The nanobody followed here covers a patch of TonB, from Yersiniaceae, where a helix lies beside a β-strand. The helix runs from a pair of charged residues into a mostly nonpolar stretch, while the strand mixes charged and hydrophobic side chains. Everything said here about binding comes from computed structures and computed outcomes, with nothing measured.

The target sequence: MFKPLMLSIALALCACTASNAPQGPKPKPISRLNPNYPVYAVDNKIEGYVKLRYDVGADGKVSEVRILDAQPRGLFEDKVIAAMAQWRFEKNQPYKDVDMTVRFKMASAEML

The starting nanobody: EVQLVESGGGLVQAGGSLRLSCVASGINLSNNRIAWYRQPPGNERDWVATIFGGIKFYADSVKGRFTVSRDNAKNTLYLQMNSLEPEDTATYYCWDEKNQIWGQGTLVTVSS

Co-folded model of the target and the binder:
Amino acid sequence: MFKPLMLSIALALCACTASNAPQGPKPKPISRLNPNYPVYAVDNKIEGYVKLRYDVGADGKVSEVRILDAQPRGLFEDKVIAAMAQWRFEKNQPYKDVDMTVRFKMASAEML
Amino acid sequence: EVQLVESGGGLVQAGGSLRLSCVASGINLSNNRIAWYRQPPGNERDWVATIFGGIKFYADSVKGRFTVSRDNAKNTLYLQMNSLEPEDTATYYCWDEKNQIWGQGTLVTVSS
């Protein structure tokens, strides 16, 4: 039966052509330090935010960050970068495109 | 003395690729936050990409087209630029945040 054999081969090979599916669950954070508030911003009472999207690798670390917006520009991004370099998540739960807004308010920095 | 020297700029047609290098002396790139910036003609200097703590950070405008990387043995930061567009025309700079030092820049011109 030619069709049953071709269907069997096609099913094995066509698994590679399945539509993109949503990702698995987001990894739980193990350690996620808040960014430090920049001294210049504290001294001048400047508040703001950094809006970003990031990936978590299977090693439980942030692998890539895409900064989408920052207000004011150039003031808070470096503190966010420094904090994210130290973040740790559960391993073997890779996840792409986590949205986050880090808000800087005079009481403390907040991650939402 | 701390120095950053960029190279690899040139004239390229849209859709082409270039690889920029930033060779550092007087500092250890693996421990410092070094970033790529660019300044389009007549415009402000804009952040492009950073590698820090093994994490790659990108401006949204270059995501998926540019890749930042580092060779610690050569104390060199790289920017691989693919799918270049005329809007990528700029002088590209390295920036060392800790020492507040800019490189001399390397000009990239993308023709349509």

Residues are numbered sequentially along each chain, not by an antibody scheme. Every swap is made in the binder, and each variant is built on the best design so far, called the template, and compared with it. The first template is the starting nanobody, which the prediction cannot place on TonB with confidence.

The first variant changes CDR2, the second of the binder's three variable loops, with serine in place of Ile55, isoleucine in place of Phe57 and phenylalanine in place of Tyr58. It is inferior by the score. The swaps remove a hydrophobic side chain, an aromatic ring and a hydroxyl, but neither design has a reliable pose, so no contact can explain the result.

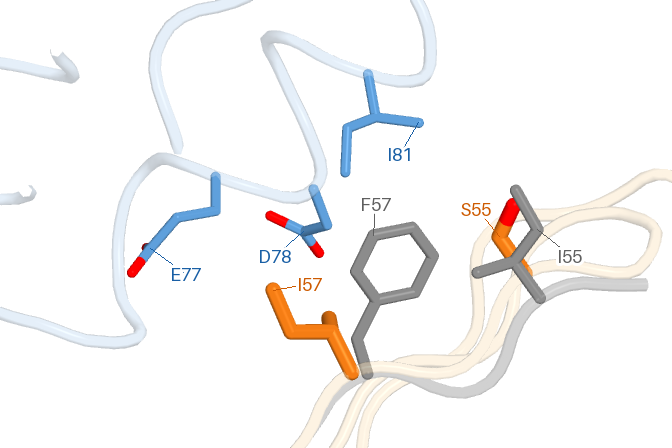
Serine in place of Ile55 and isoleucine in place of Phe57 near the target's Glu77, Asp78 and Ile81, with the old binder laid onto the new pose, old side chains gray, new ones orange and target residues blue. Throughout, dashed lines are the polar contacts of just the one model drawn; the text goes by what most predictions agree on, which may be fewer bonds.

The next variant has glutamate in place of Arg33 in CDR1, tryptophan in place of Phe57 and asparagine in place of Glu97 in CDR3. By the score it too is inferior. One charge is reversed, another removed and a ring enlarged, yet the binder's placement stays uncertain.

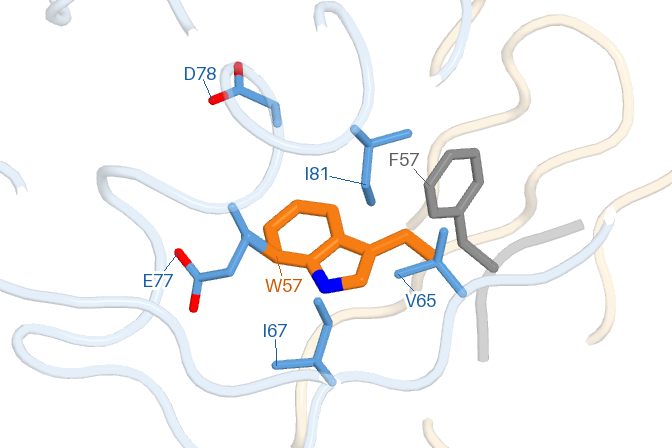
Tryptophan in place of Phe57, with the target's Val65, Ile67, Glu77, Asp78 and Ile81.

Asparagine in place of Arg33, serine in place of Lys56 and tyrosine in place of Phe57 together give an inferior score. Two positive charges give way to small polar groups, and again there is no dependable interface to interpret.

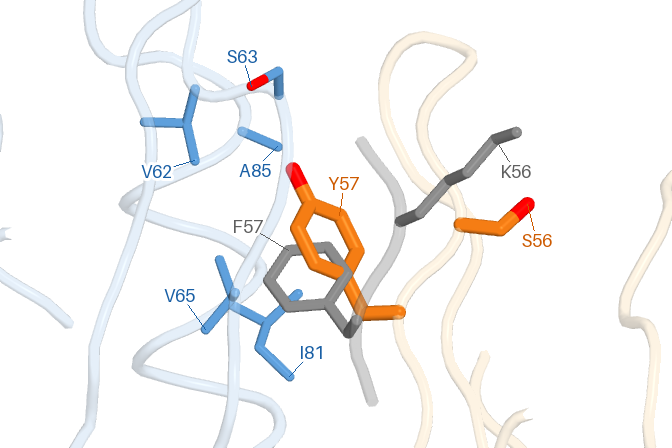
Tyrosine in place of Phe57 and serine in place of Lys56, with the target's Val62, Ser63, Val65, Ile81 and Ala85.

With arginine in place of Lys56 and methionine in place of Phe57, the design is inferior by the score. The first swap keeps a positive charge, and the second trades a rigid ring for a flexible chain. The pose remains unresolved, and the loss cannot be assigned to either.

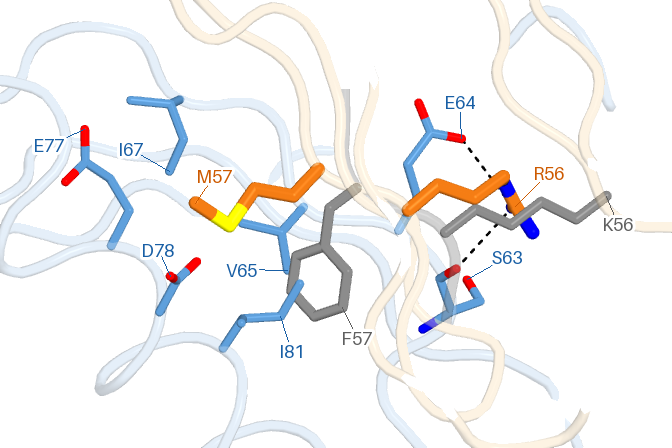
Arginine in place of Lys56 and methionine in place of Phe57, with the target's Ser63, Glu64, Val65, Ile67, Asp78 and Ile81.

Another variant carries leucine in place of Arg33, leucine in place of Ile55 and arginine in place of Tyr58. The score marks it as inferior. It effectively moves a positive charge from CDR1 to CDR2 without producing a trustworthy pose, so the starting nanobody remains the template.

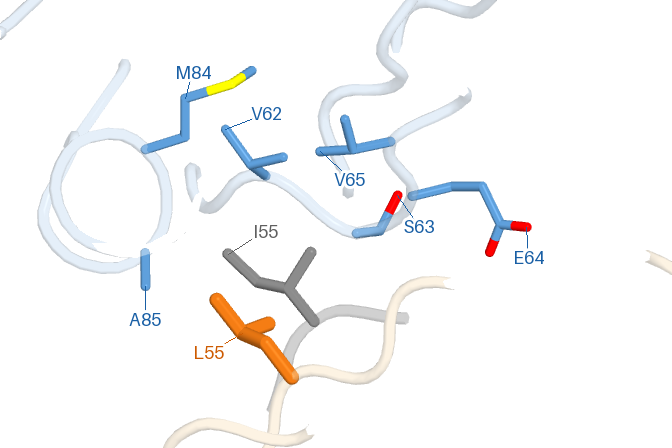
Leucine in place of Ile55, with the target's strand from Val62 to Val65 and its Met84 and Ala85.

Lysine in place of Glu97 is tried alone. This variant is superior by the score and becomes the template. The binder now has a confident pose, in which Lys97 rests against Asp78 of the target's helix and forms a salt bridge with it. A glutamate in that spot would face a like charge, so the reversal plausibly turns repulsion into attraction. Because nothing else changes, the gain belongs to this swap.

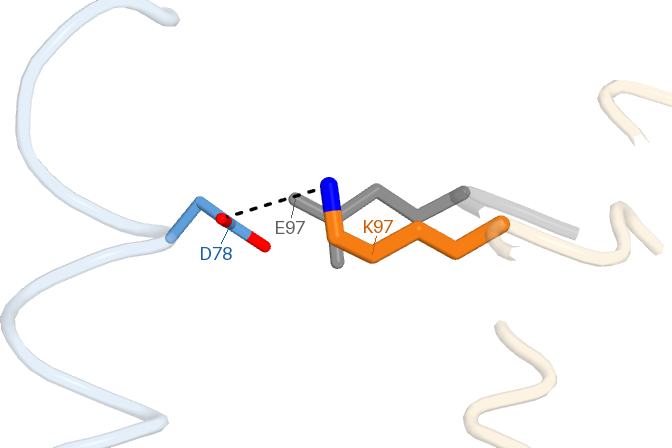
Lysine in place of Glu97, with the target's Asp78.

Proline in place of Tyr58, also a single swap, proves inferior by the score. In the template, Tyr58 lies against the target's Glu64, and its backbone hydrogen-bonds to the backbones of target Val65 and Ile67, as neighbouring strands do in a sheet. Proline touches Glu64 and Arg66 but makes neither bond. It has no amide hydrogen to donate and its ring restricts the backbone, which probably disrupts the pairing.

The effects spread along the binder. Framework residue Trp47 loses the target's Ile67, and Asp60 loses both its backbone bond to Ile67 and its contact with Leu68. Some new packing by the binder's Phe52 and Ile55 evidently does not compensate, and Tyr58 stays.

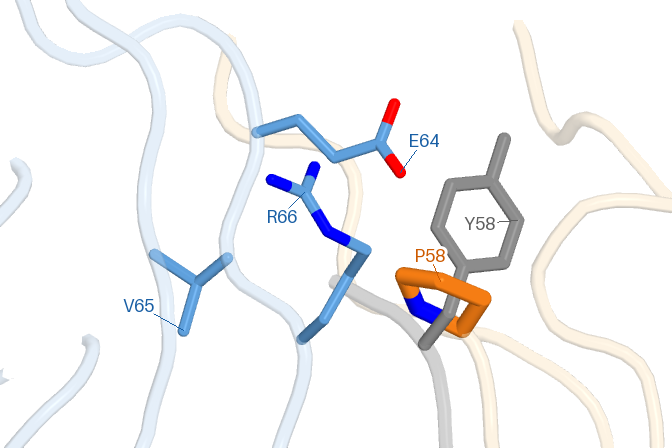
Proline in place of Tyr58, with the target's Glu64, Val65 and Arg66.

Next come methionine in place of Arg33 and arginine in place of Lys56. The pair is superior by the score, and both swaps pass into the template. Arg33 had a salt bridge to the target's Asp78 and a hydrogen bond to its backbone, whereas methionine packs against Asp78 and Ile81. With the binder's Lys97 available to pair with the aspartate, a nonpolar side chain may be the more useful neighbour for the helix.

On the strand, Lys56 made backbone bonds to target Ser63 and Val65. Arginine keeps the Val65 bond in this model and adds a salt bridge to Glu64, while the binder's Phe52 gains contact with target Ala82. Neither swap can take sole credit. Arg56 also appeared in an earlier, inferior variant, with a different partner swap and on a different template.

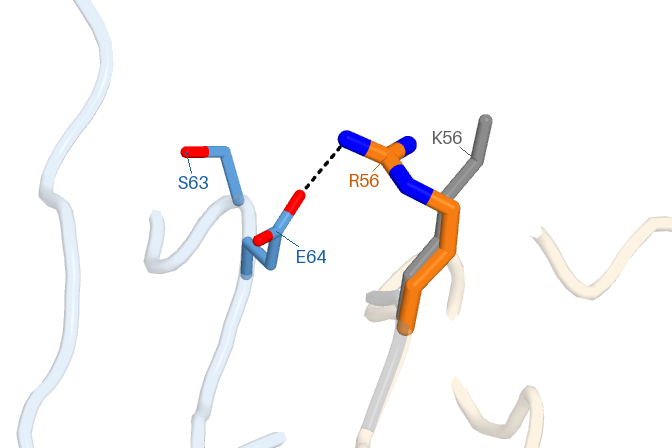
Arginine in place of Lys56, with the target's Ser63 and Glu64.

Glutamine in place of Arg56 and leucine in place of Phe57 make a variant that is far inferior by the score. The prediction no longer places the binder confidently. In the template, Arg56 pairs with the target's Glu64, and Phe57 spans Val65 on the strand and Ile81 on the helix. Glutamine cannot form a salt bridge and leucine offers less surface than a ring, so either loss, or both, may be responsible.

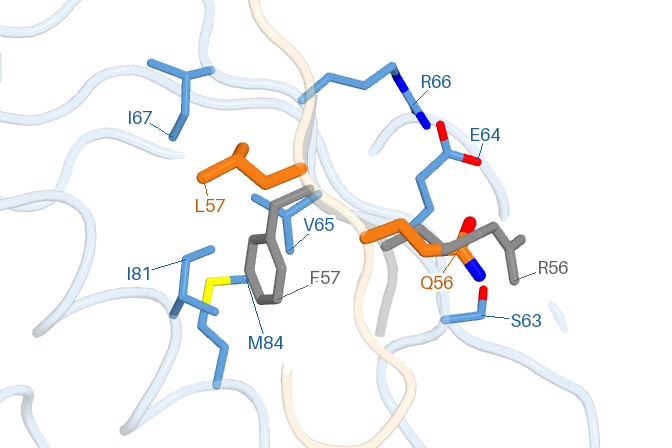
Leucine in place of Phe57 and glutamine in place of Arg56, with the target's strand from Ser63 to Ile67 and its Ile81 and Met84.

Three adjacent CDR2 residues then change: leucine in place of Gly53, glutamate in place of Gly54 and valine in place of Ile55. The score rates the result superior, and it becomes the template. Gly53 only grazed the target's Ala85, but leucine packs against it. Glu54, like the glycine before it, hardly reaches target Ser63. The smaller Val55 keeps isoleucine's contacts with target Val62 and Ala85 and gives up Glu64, and the binder's Thr50 now meets Ile81. Better nonpolar coverage of the helix is a reasonable explanation, though the three swaps are not separated.

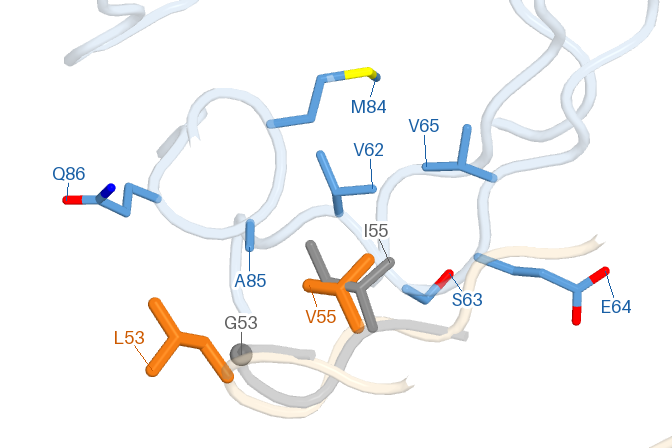
Valine in place of Ile55 and leucine in place of Gly53, with the target's Val62 to Val65 and Met84 to Gln86.

A variant with valine in place of Thr50 and arginine in place of Phe52 is far inferior by the score. The contacts say little about why. Valine still touches the target's Ile81, arginine touches Ile81, Ala82 and Ala85 just as the ring did, and the only loss is between the binder's Met33 and Ala82. One possible cost is a charged group lying on a nonpolar surface, which it can touch without suiting.

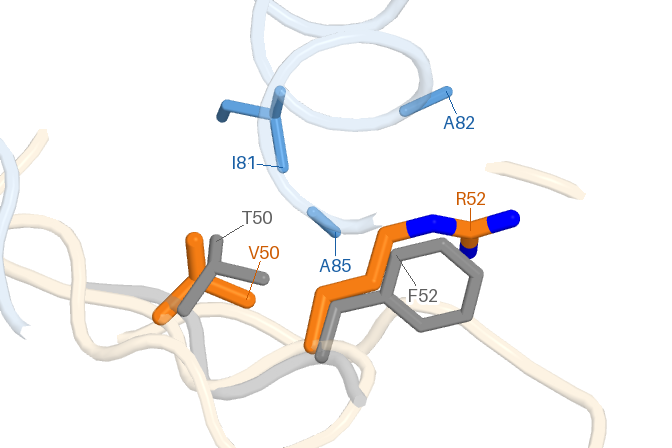
Arginine in place of Phe52 and valine in place of Thr50, with the target's Ile81, Ala82 and Ala85.

Tyrosine in place of Phe52, glutamine in place of Tyr58 and tyrosine in place of Lys97 are tried together. By the score, this variant is inferior by a wide margin. Tyr52 keeps the target's two alanines but loses Ile81. Tyr97 still lies against target Asp78 without a salt bridge, although it also removes a like charge near target Lys79. The binder's Arg56 loses its backbone bond to Ser63.

There are gains as well. Gln58 preserves the backbone pairing, hydrogen-bonds to the target's Glu64 and touches Arg66, and the binder's Glu44 forms a salt bridge with target Arg73. These seem not to offset the losses, among which the Asp78 salt bridge is a likely contributor.

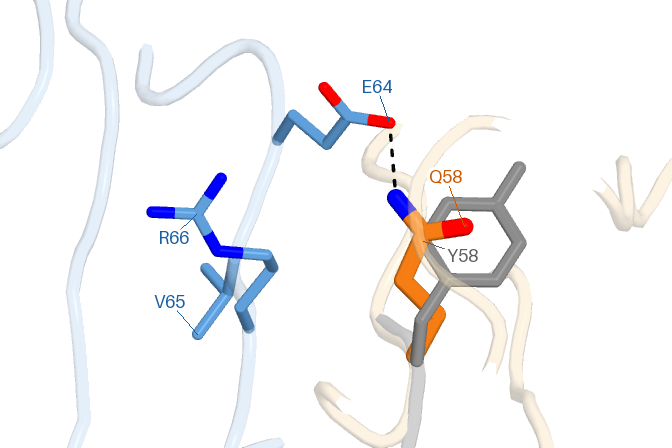
Glutamine in place of Tyr58, with the target's Glu64, Val65 and Arg66.

The following variant has phenylalanine in place of Leu53, phenylalanine in place of Glu54 and leucine in place of Val55. Its score is far inferior to the template's. Phe53 loses leucine's contact with the target's Ala85 and finds no steady replacement, and Phe54 only brushes Ser63. Leu55 reaches further than valine, adding target Ser63, Glu64, Val65 and Met84, and the binder's Phe57 picks up Ile67. However, Arg56 loses its backbone bond to target Ser63. The extra bulk may crowd the loop while leaving two rings with little to cover, so touching more residues need not mean fitting better.

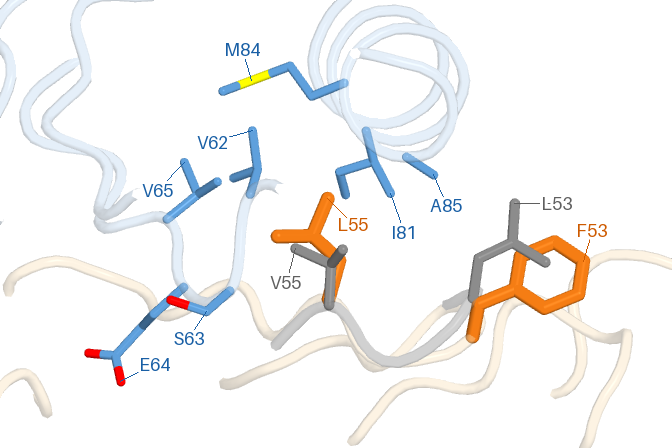
Leucine in place of Val55 and phenylalanine in place of Leu53, with the target's Val62 to Val65, Ile81, Met84 and Ala85.

With isoleucine in place of Phe52 and methionine in place of Arg56, the design comes out far inferior by the score. Isoleucine reaches only the target's Ala85, giving up Ile81 and Ala82. Nearby, the binder's Met33 loses Ala82 and Thr50 loses Ile81. Met56 retains the backbone pairing with target Ser63 and Val65, but lacks arginine's salt bridge to Glu64 and its additional hydrogen bond to the Ser63 backbone. Both the helix and the strand lose contacts, and either could account for the drop.

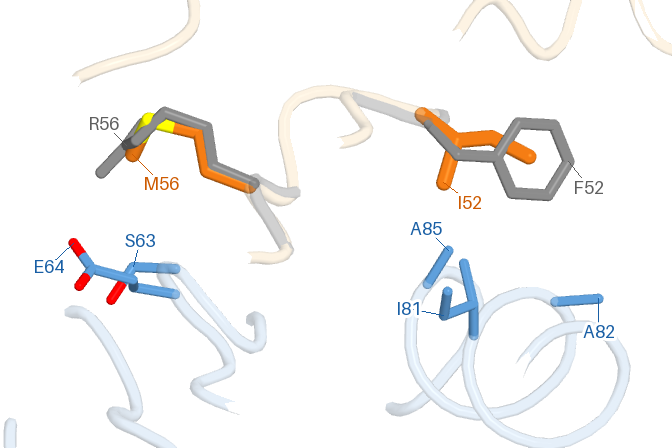
Methionine in place of Arg56 and isoleucine in place of Phe52, with the target's Ser63, Glu64, Ile81, Ala82 and Ala85.

Histidine in place of Phe52, arginine in place of Leu53 and tryptophan in place of Phe57 yield a variant that the score finds far inferior. No confident pose survives. In the template all three residues touch the target's Ala85, and Phe57 also covers Val65, Ile81 and Met84. Two more polar side chains and a larger ring could each upset this hydrophobic cluster, but without a pose that remains conjecture.

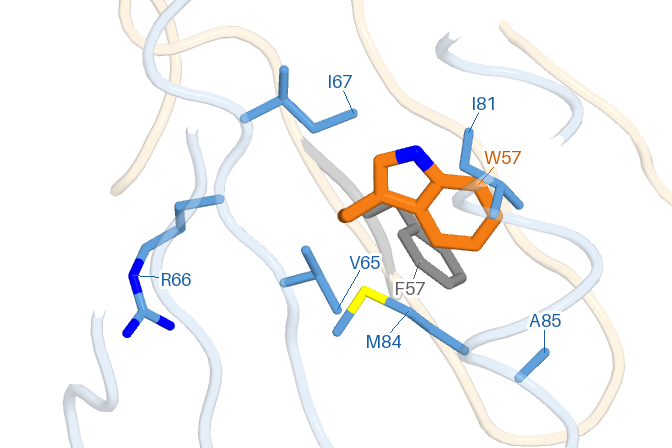
Tryptophan in place of Phe57, with the variant laid onto the earlier design's pose beside the target's Val65, Arg66, Ile67, Ile81, Met84 and Ala85.

Tyrosine in place of Phe52 is then combined with lysine in place of Leu53. This variant is inferior by the score, and the template stands. Tyrosine keeps the target's Ile81, Ala82 and Ala85, lysine keeps Ala85, and only the contact between the binder's Thr50 and Ile81 disappears. Such similar contacts do not explain the result, though a hydroxyl and a charge may be less suited to this nonpolar face.

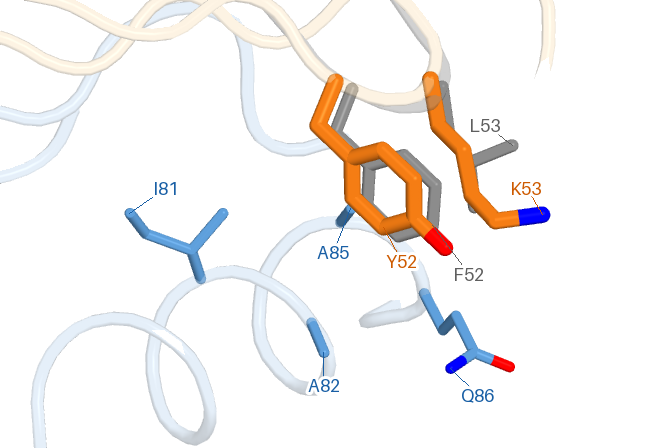
Tyrosine in place of Phe52 and lysine in place of Leu53, with the target's Ile81, Ala82, Ala85 and Gln86.

The best design overall is therefore the template carrying Met33, Leu53, Glu54, Val55, Arg56 and Lys97. It is far superior to the starting nanobody by the score, and its predicted interface is confident.

Its sequence: EVQLVESGGGLVQAGGSLRLSCVASGINLSNNMIAWYRQPPGNERDWVATIFLEVRFYADSVKGRFTVSRDNAKNTLYLQMNSLEPEDTATYYCWDKKNQIWGQGTLVTVSS

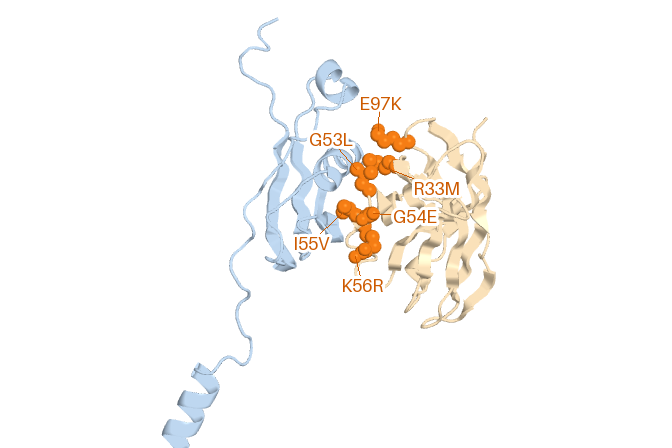
The whole final complex, with the target pale blue, the binder pale orange and the side chains that differ from the start as orange spheres.

For this surface of TonB, the predictions favor a binder that pairs with the strand and covers the helix. The pairing runs through the backbones of binder residues 56, 58 and 60 to target Ser63, Val65 and Ile67, so proline at 58 is best avoided. Positive side chains are favored opposite the two acids, with lysine at binder position 97 for Asp78 and arginine at 56 for Glu64. The lysine has the firmer support, having been tested alone.

Between these charges, the predictions favor nonpolar packing on target Val62, Val65, Ile81, Ala82, Met84 and Ala85. The binder supplies it through phenylalanines at 52 and 57, methionine at 33, leucine at 53 and valine at 55, helped by Trp47 and Thr50. Every variant that replaces either phenylalanine fares worse, although always alongside other swaps. With that same caution, the predictions argue against polar or charged groups at 52 and 53, extra bulk across 53 to 55, and giving up either of the salt bridges at 56 and 97.